Student: What is the target, and where on it are we looking?

Tutor: It is a putative pre-16S rRNA nuclease from Hamadaea, possibly just one domain of the protein. The site is a stretch of strand and loop with neighbouring helices.

Student: Here is the target: MTSPWVRGVRLGIDVGSVRVGVAKCDPDGILATPLLTLARDNSVDVSVLDTAGIRSATVGVPADIAEIARLVTEHDSVEVVVGLPVNLAGMEGPAAKKVRDYVRVLAEVIAPVPIVMADERMSTVTAARRLSDRGVKGKRQRAVVDQAAAVEILQHYLESRRRQG

And here is the starting design, a 65-residue minibinder: QEKEFGGKFTLEILVQLSPNKLLFRVRYPSGKEQWFYVELENELTENTSEKYIDDTILEVVEAAQ

Predicted starting complex, target first:
Amino acid sequence: MTSPWVRGVRLGIDVGSVRVGVAKCDPDGILATPLLTLARDNSVDVSVLDTAGIRSATVGVPADIAEIARLVTEHDSVEVVVGLPVNLAGMEGPAAKKVRDYVRVLAEVIAPVPIVMADERMSTVTAARRLSDRGVKGKRQRAVVDQAAAVEILQHYLESRRRQG
Amino acid sequence: QEKEFGGKFTLEILVQLSPNKLLFRVRYPSGKEQWFYVELENELTENTSEKYIDDTILEVVEAAQ
């Protein structure tokens, strides 16, 4: 069971190893649009980060997670949708674990705003992005591709929620 | 906008994530920037003093040194 629909802005997040693509929707949840791309802050390893330590401020918050938290507040976001990479059979691997580790930390920072994990098997933009990364020539081009993946993730979620209800 | 803390650091950004959660970024004299997250024991209200918030920020940053 998904949570009841609450009117408000959603953010869509595509978590990559180097960059994080961000999208948002209108308050009525009709259309996802690109917002920005963040650099991953790899100075903090989220896989070993104890959320109790974050609460006590003994370890600094990763900059990209902090920026997402700012966006959640700025847009009065009611929900954050994060792509979960799974294989075609629906099985999670190392990439999914990395995203879940990231989300564990993000969820602590933005609570009580909920995070929904969206299955990326249906993401054709994410697949195309991975192919095009071999030929990507510039920083601006890469940012656009990352945001497009985030838009697809969010848009698919919005359409799925409308079908459910 | 920015607020100096006795030459120890500059507070660059302060965001209230919820009634009892603050997120802030400081800049040290070296130029290094660092984000902090703190969950407060008491909810912030319109009556909460600036001094209480400043003291909390200073305490969090110093504890992380």

How do they fit together?

Tutor: The starting design has no reliable placement on the target. All structures and outcomes here are computed, so each verdict reflects a prediction and not a measurement. Substitutions are always in the binder, and each mutant is compared with the running best.

Student: What does R25D+F36N+E39L do?

Tutor: It is predicted to impair binding. These strand substitutions reverse a charge, remove an aromatic ring and make an acidic position hydrophobic. Neither design docks convincingly, so contacts cannot explain the decline.

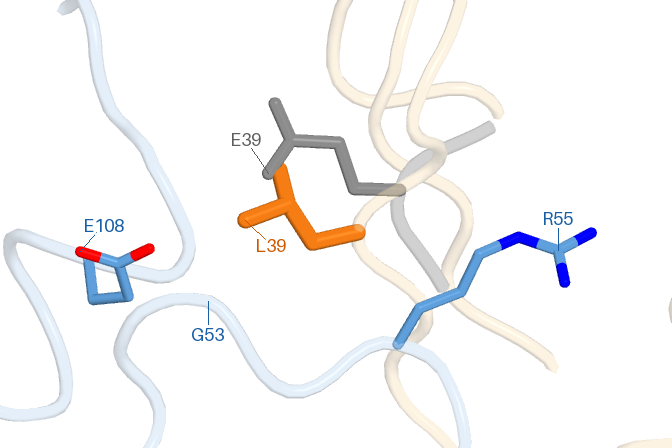
E39L near target G53, R55 and E108, with the old side chain gray, the new one orange and target residues blue. Throughout, dashed lines are the polar contacts of just the one model drawn; only those that persist from model to model count as bonds in the text.

Student: And L17I+K21E+L23Y, also in the strands?

Tutor: Predicted binding is impaired here too. The placement remains uncertain, leaving no way to separate the effects of the branched isoleucine, the reversed charge and the larger ring. The starting design stays.

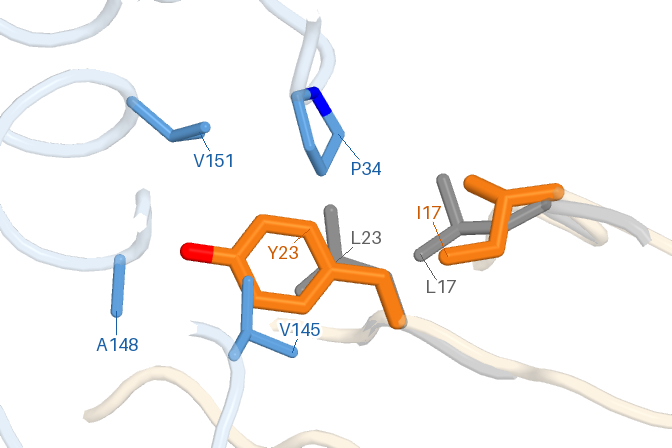
L17I+L23Y, with the old binder laid onto the new pose, and target P34, V145, A148 and V151.

Student: What about Y37A alone, in the fourth strand?

Tutor: It is predicted to improve binding greatly, and becomes the running best. A defined pose appears, with the alanine lightly touching target I54, A57 and V61. Since it makes so little contact itself, the likely gain is room: the tyrosine may keep this strand from lying against the target.

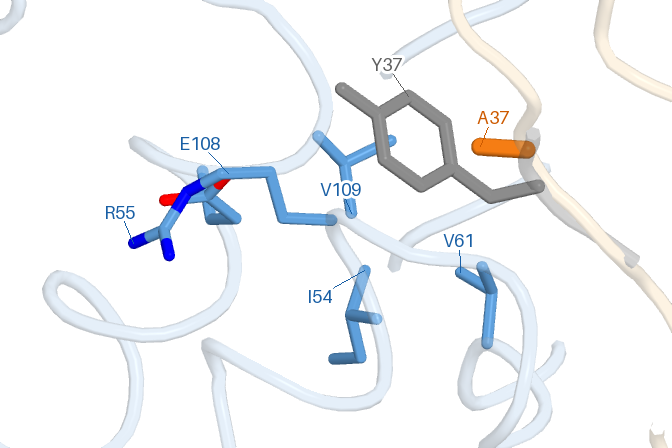
Y37A with target I54, R55, V61, E108 and V109.

Student: Next door in that strand, W35Y+F36S?

Tutor: The prediction is a large impairment of binding, with no dependable pose. In the running best, W35 forms a backbone hydrogen bond with target V61 and packs against target V61, A63, A66 and R70, while F36 rests on target G60. Smaller, more polar replacements probably cover that surface poorly, though either could be responsible.

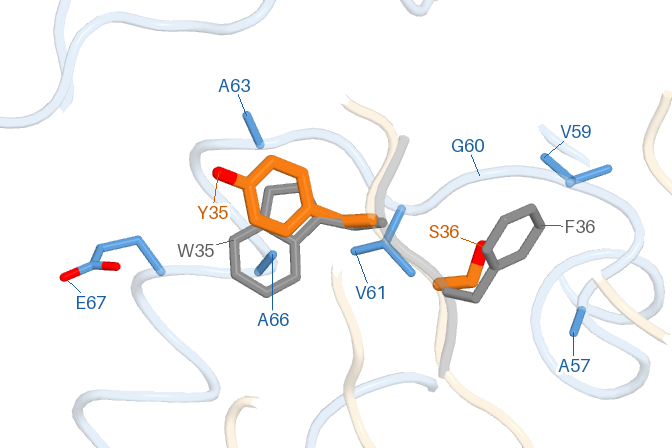
W35Y+F36S with target V59, G60, V61, A63 and A66.

Student: How does L17M+Q34Y fare?

Tutor: Predicted binding is essentially unchanged, so neither is kept. Methionine sits against target A69 as leucine does, suggesting that a similar hydrophobic chain can serve. Tyrosine loses the contact Q34 has with target G60. Elsewhere, binder K21 gains a hydrogen bond to the backbone of target A111, and binder F36 meets target V59, without net benefit.

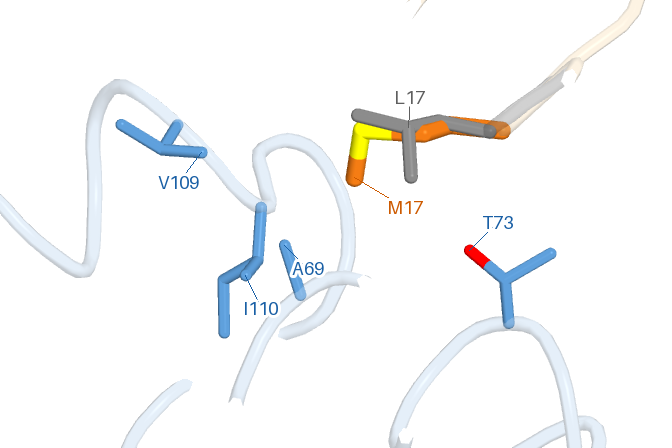
L17M with target A69, T73, V109 and I110.

Student: Take V15S+L23E+F36Y.

Tutor: That is predicted to impair binding severely, and the docking becomes uncertain. Binder V15 normally lies against target R70 and T73, L23 against target A66 and R70, and F36 against target G60. All become more polar, plausibly spoiling nonpolar packing. Even arginine offers a hydrocarbon stem to pack on, so being near it need not favor an acid.

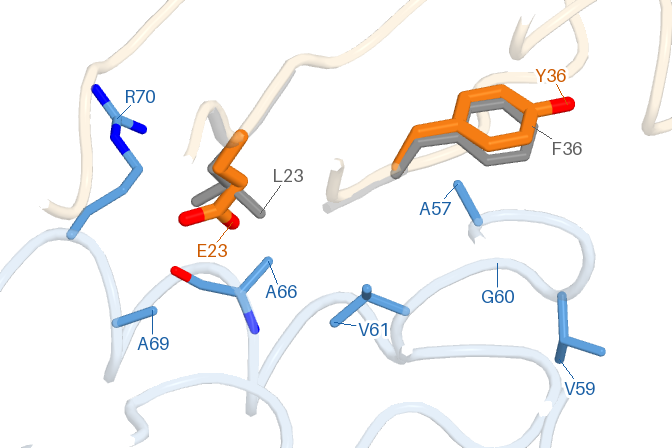
L23E+F36Y, laid onto the earlier pose, with target G60, A66 and R70.

Student: What happens with Q34I+E59K+A63K?

Tutor: Binding is predicted to improve, and all three enter the running best. In the binder's helix, K63 reaches target T58, where alanine has no lasting contact. Position 59 stays clear of the target, and I34 only grazes target G60, where glutamine packs. The longer reach of K63 or the more positive charge may help, but neither is isolated.

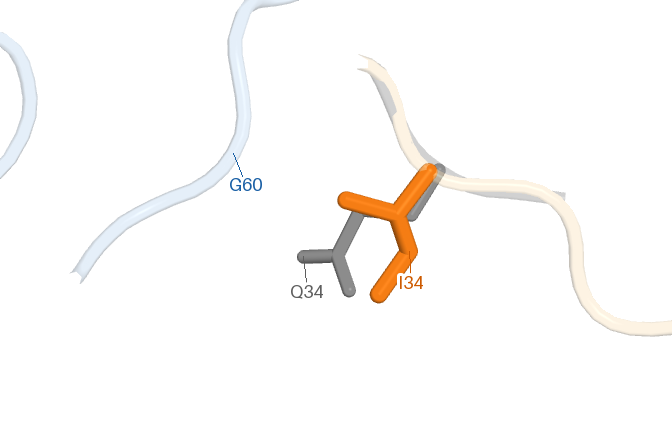
Q34I with target G60.

Student: Then L17A+K63Q+A64V?

Tutor: A steep impairment of binding is predicted, and no clear pose survives. Alanine shortens the side chain covering target A69, glutamine replaces the lysine on target T58, and valine adds bulk where binder A64 skims target A57 and T58. Lost packing and crowding are both possible.

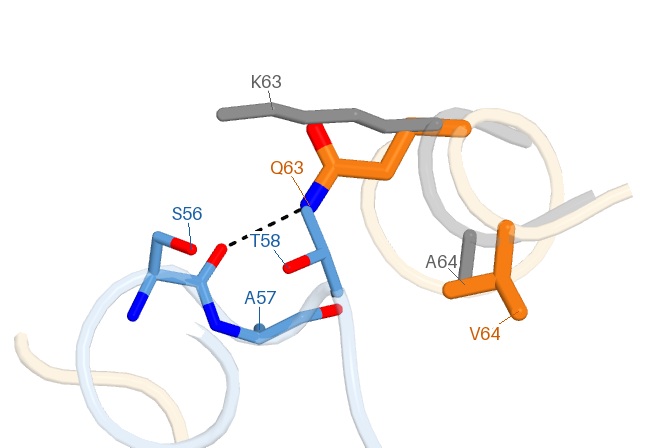
K63Q+A64V with target S56, A57 and T58.

Student: What of I13Y+K21M+A37Q?

Tutor: It is predicted to impair binding heavily, leaving the placement unresolved. Binder I13 packs on target R70, and K21 hydrogen-bonds to the backbone of target E108 and V109. Methionine lacks the amino group for those bonds. Glutamine may also refill the space opened at position 37, though the blame cannot be divided.

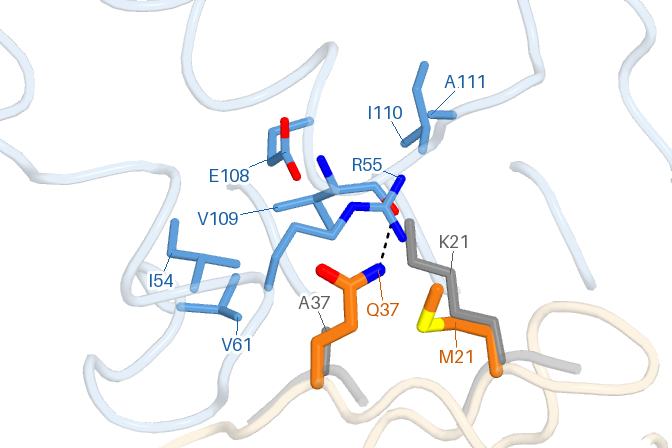
A37Q+K21M with target I54, V61, E108 and V109.

Student: Suppose the changes are all hydrophobic: L23W+W35V+A37I.

Tutor: Predicted binding is again greatly impaired, with no settled pose. Tryptophan is much larger than the leucine on target A66, valine cannot span the surface under binder W35, and isoleucine enlarges position 37. Shape seems to matter as well as hydrophobicity.

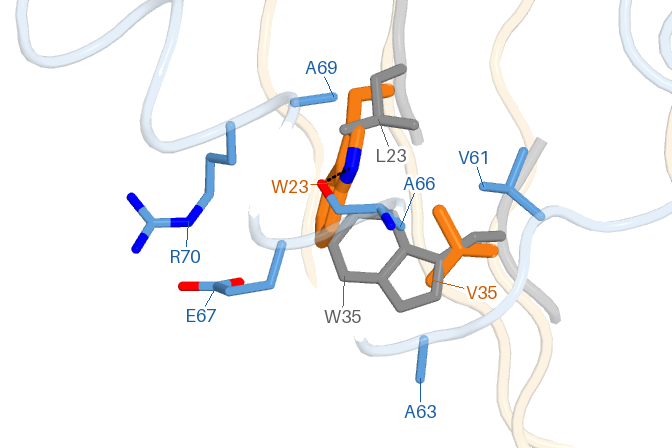
W35V+L23W with target V61, A63, A66 and R70.

Student: And the more conservative L17I+L23F+V60T?

Tutor: These too are predicted to impair binding sharply, and the pose becomes unreliable. The original side chains pack on target A69, A66 and A57, respectively. Such small alanines let a partner come close, so shifted branching, a ring or a hydroxyl might each disturb the fit.

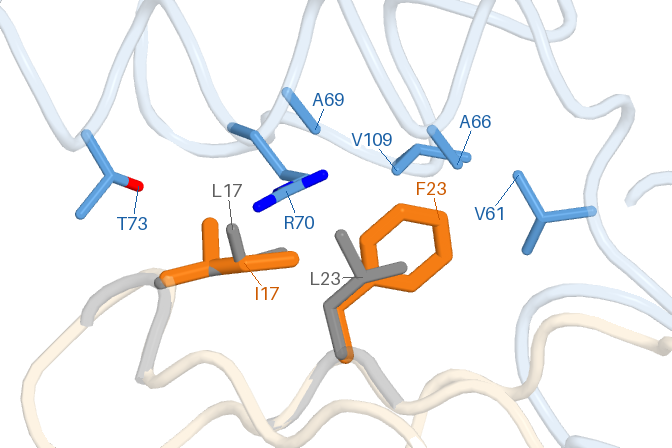
L23F+L17I, laid onto the earlier pose, with target A66, A69 and R70.

Student: How about V38A+V60N?

Tutor: The pair is predicted to impair binding greatly, although the binder still docks. Both valines pack on target A57. Alanine at 38 hardly reaches it, while asparagine at 60 keeps the contact but makes it polar. Binder L23 gains packing on target R70, apparently too little to offset a poorer hydrophobic patch.

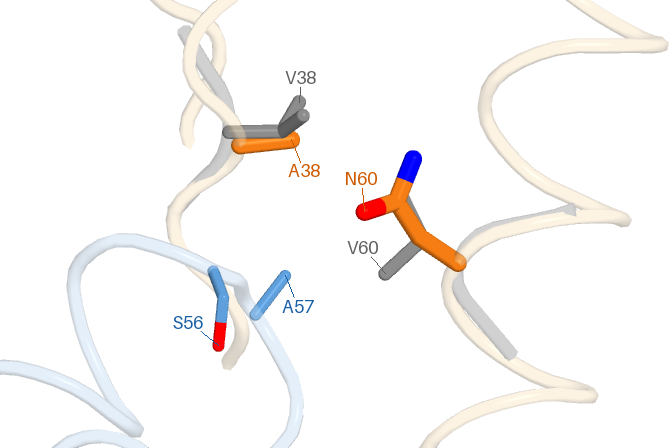
V60N+V38A with target S56 and A57.

Student: What does K21W+W35D give?

Tutor: It gives a major predicted impairment of binding and no trustworthy pose. Position 21 loses the amino group that bonds to the backbone of target E108 and V109. Position 35 trades its broad ring for a small charged group facing target V61, A63 and A66. Either could be costly.

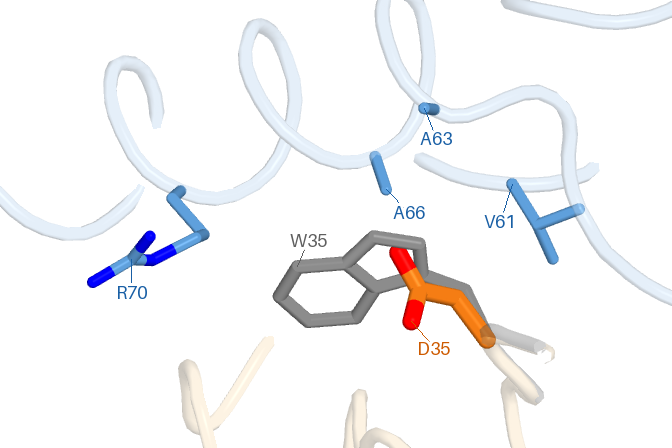
W35D, laid onto the earlier pose, with target V61, A63, A66 and R70.

Student: And I34V by itself?

Tutor: Predicted binding stays about level, and I34 is retained. Both side chains only brush target G60, so the extra carbon seems to matter little.

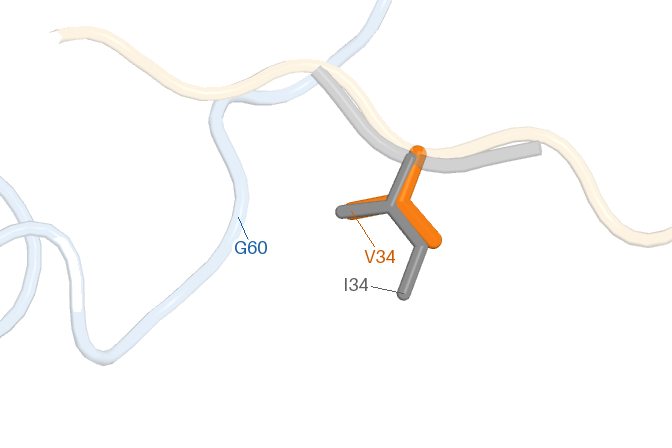
I34V with target G60.

Student: What about L17D by itself?

Tutor: This one substitution is predicted to impair binding drastically, and a clear pose is lost. Leucine covers the methyl group of target A69. Aspartate is shorter and charged, and probably pays for shedding water against a nonpolar surface.

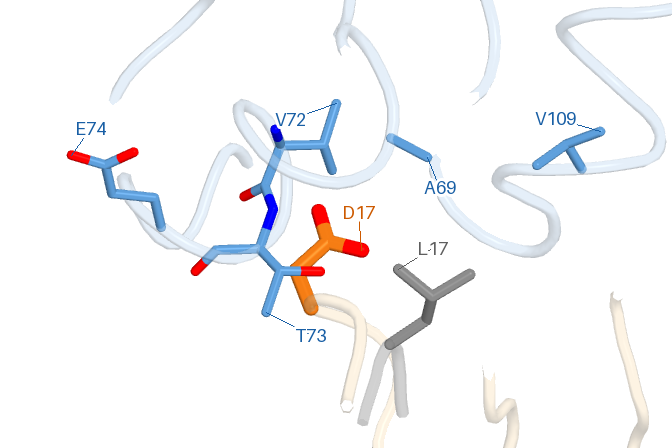
L17D, laid onto the earlier pose, with target A69, V72, T73 and E74.

Student: Along the same strand, V15M+Q16M+L17E?

Tutor: Binding is predicted to be strongly impaired, with the docking again uncertain. Binder V15 packs on target T73, Q16 just touches it, and L17 covers target A69. The acid at 17 is a reasonable suspect given L17D, but the methionines may contribute.

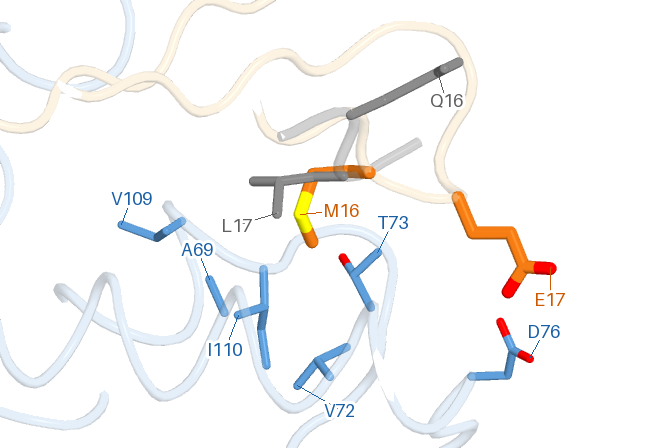
Q16M+L17E with target A69, V72, T73 and D76.

Student: What comes of E33R+E41L+L58R?

Tutor: They are predicted to improve binding and join the running best. None of these positions, in a strand, a loop and the helix, holds a steady target contact before or after, so contacts do not explain it. The more positive charge or an effect on the binder's fold might.

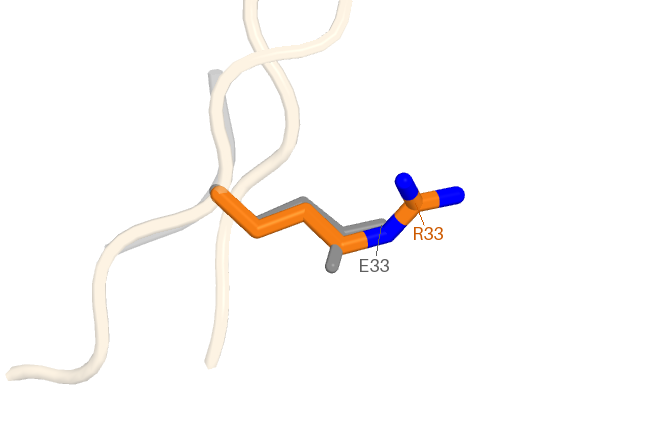
E33R, with no target residue close enough to be drawn.

Student: And Q1P+I13E?

Tutor: A large improvement in binding is predicted, and both are kept. Position 1 stays away from the target, while E13 replaces packing on target R70 with a salt bridge. That charge pairing is the likelier cause, though it is not isolated.

The pose also shifts. Binder L17 gains a hydrogen bond from its backbone to target T73, K21 bonds to the backbone of target A111, and W35 pairs backbones with target G60. Meanwhile, W35 loses its packing on target R70, binder F36 on target G60, and binder V38 on target A57.

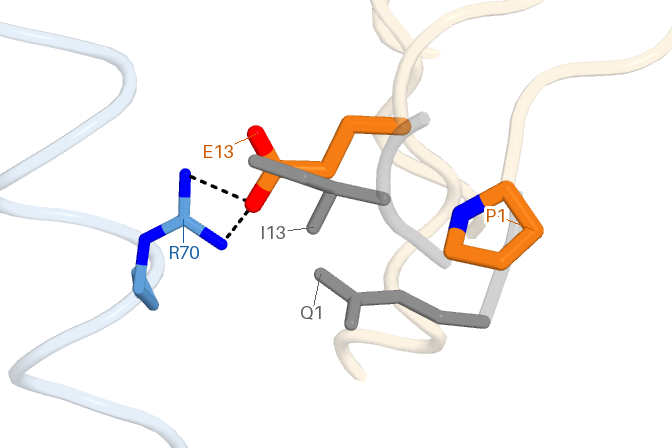
I13E+Q1P with target R70.

Student: Which design is best overall?

Tutor: That last mutant, carrying Y37A+Q34I+E59K+A63K+E33R+E41L+L58R+Q1P+I13E. It has a confidently modelled interface and is predicted to bind far better than the start: PEKEFGGKFTLEELVQLSPNKLLFRVRYPSGKRIWFAVELLNELTENTSEKYIDDTIRKVVEKAQ

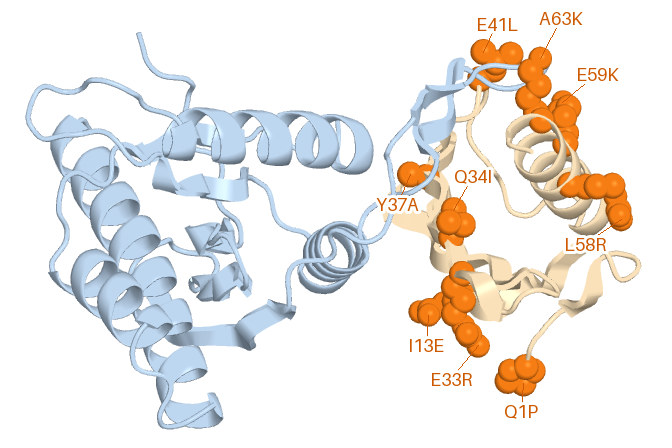
The whole final complex, with the target pale blue, the binder pale orange and side chains that differ from the start as orange spheres.

Student: So what does this target want from a binder?

Tutor: The predictions favor a strand that pairs backbones with it: binder W35 with target G60 and V61, binder A37 with target T58, and binder E39 with target R55 and S56. Position 37, which packs on target V109, appears to need a small side chain, and position 35 a broad ring over target V61, A63 and A66.

Around that strand, they favor well-fitted hydrophobic groups: leucine or methionine at 17 on target A69, leucine at 23 on target A66, valines at 38 and 60 on target I54, and F36 and A64 on target V59. Binder L41 also lies against target G53, I54 and R55.

Charged groups suit places where they have partners. Binder E13 pairs with target R70, and binder E39 with target R55, despite the like charge of target E108 nearby. Binder K21 bonds to the backbone of target E108, V109 and A111. In the helix, K59 packs on target T51 and bonds to the backbone of target A52, while K63 rests on target L49.

The clearest things to avoid are tyrosine at 37 and aspartate at 17. With less certainty, since those substitutions come in groups, the predictions also disfavor other bulky residues at 37, shrinking W35, replacing K21 or L23, and making the valine patch smaller or more polar.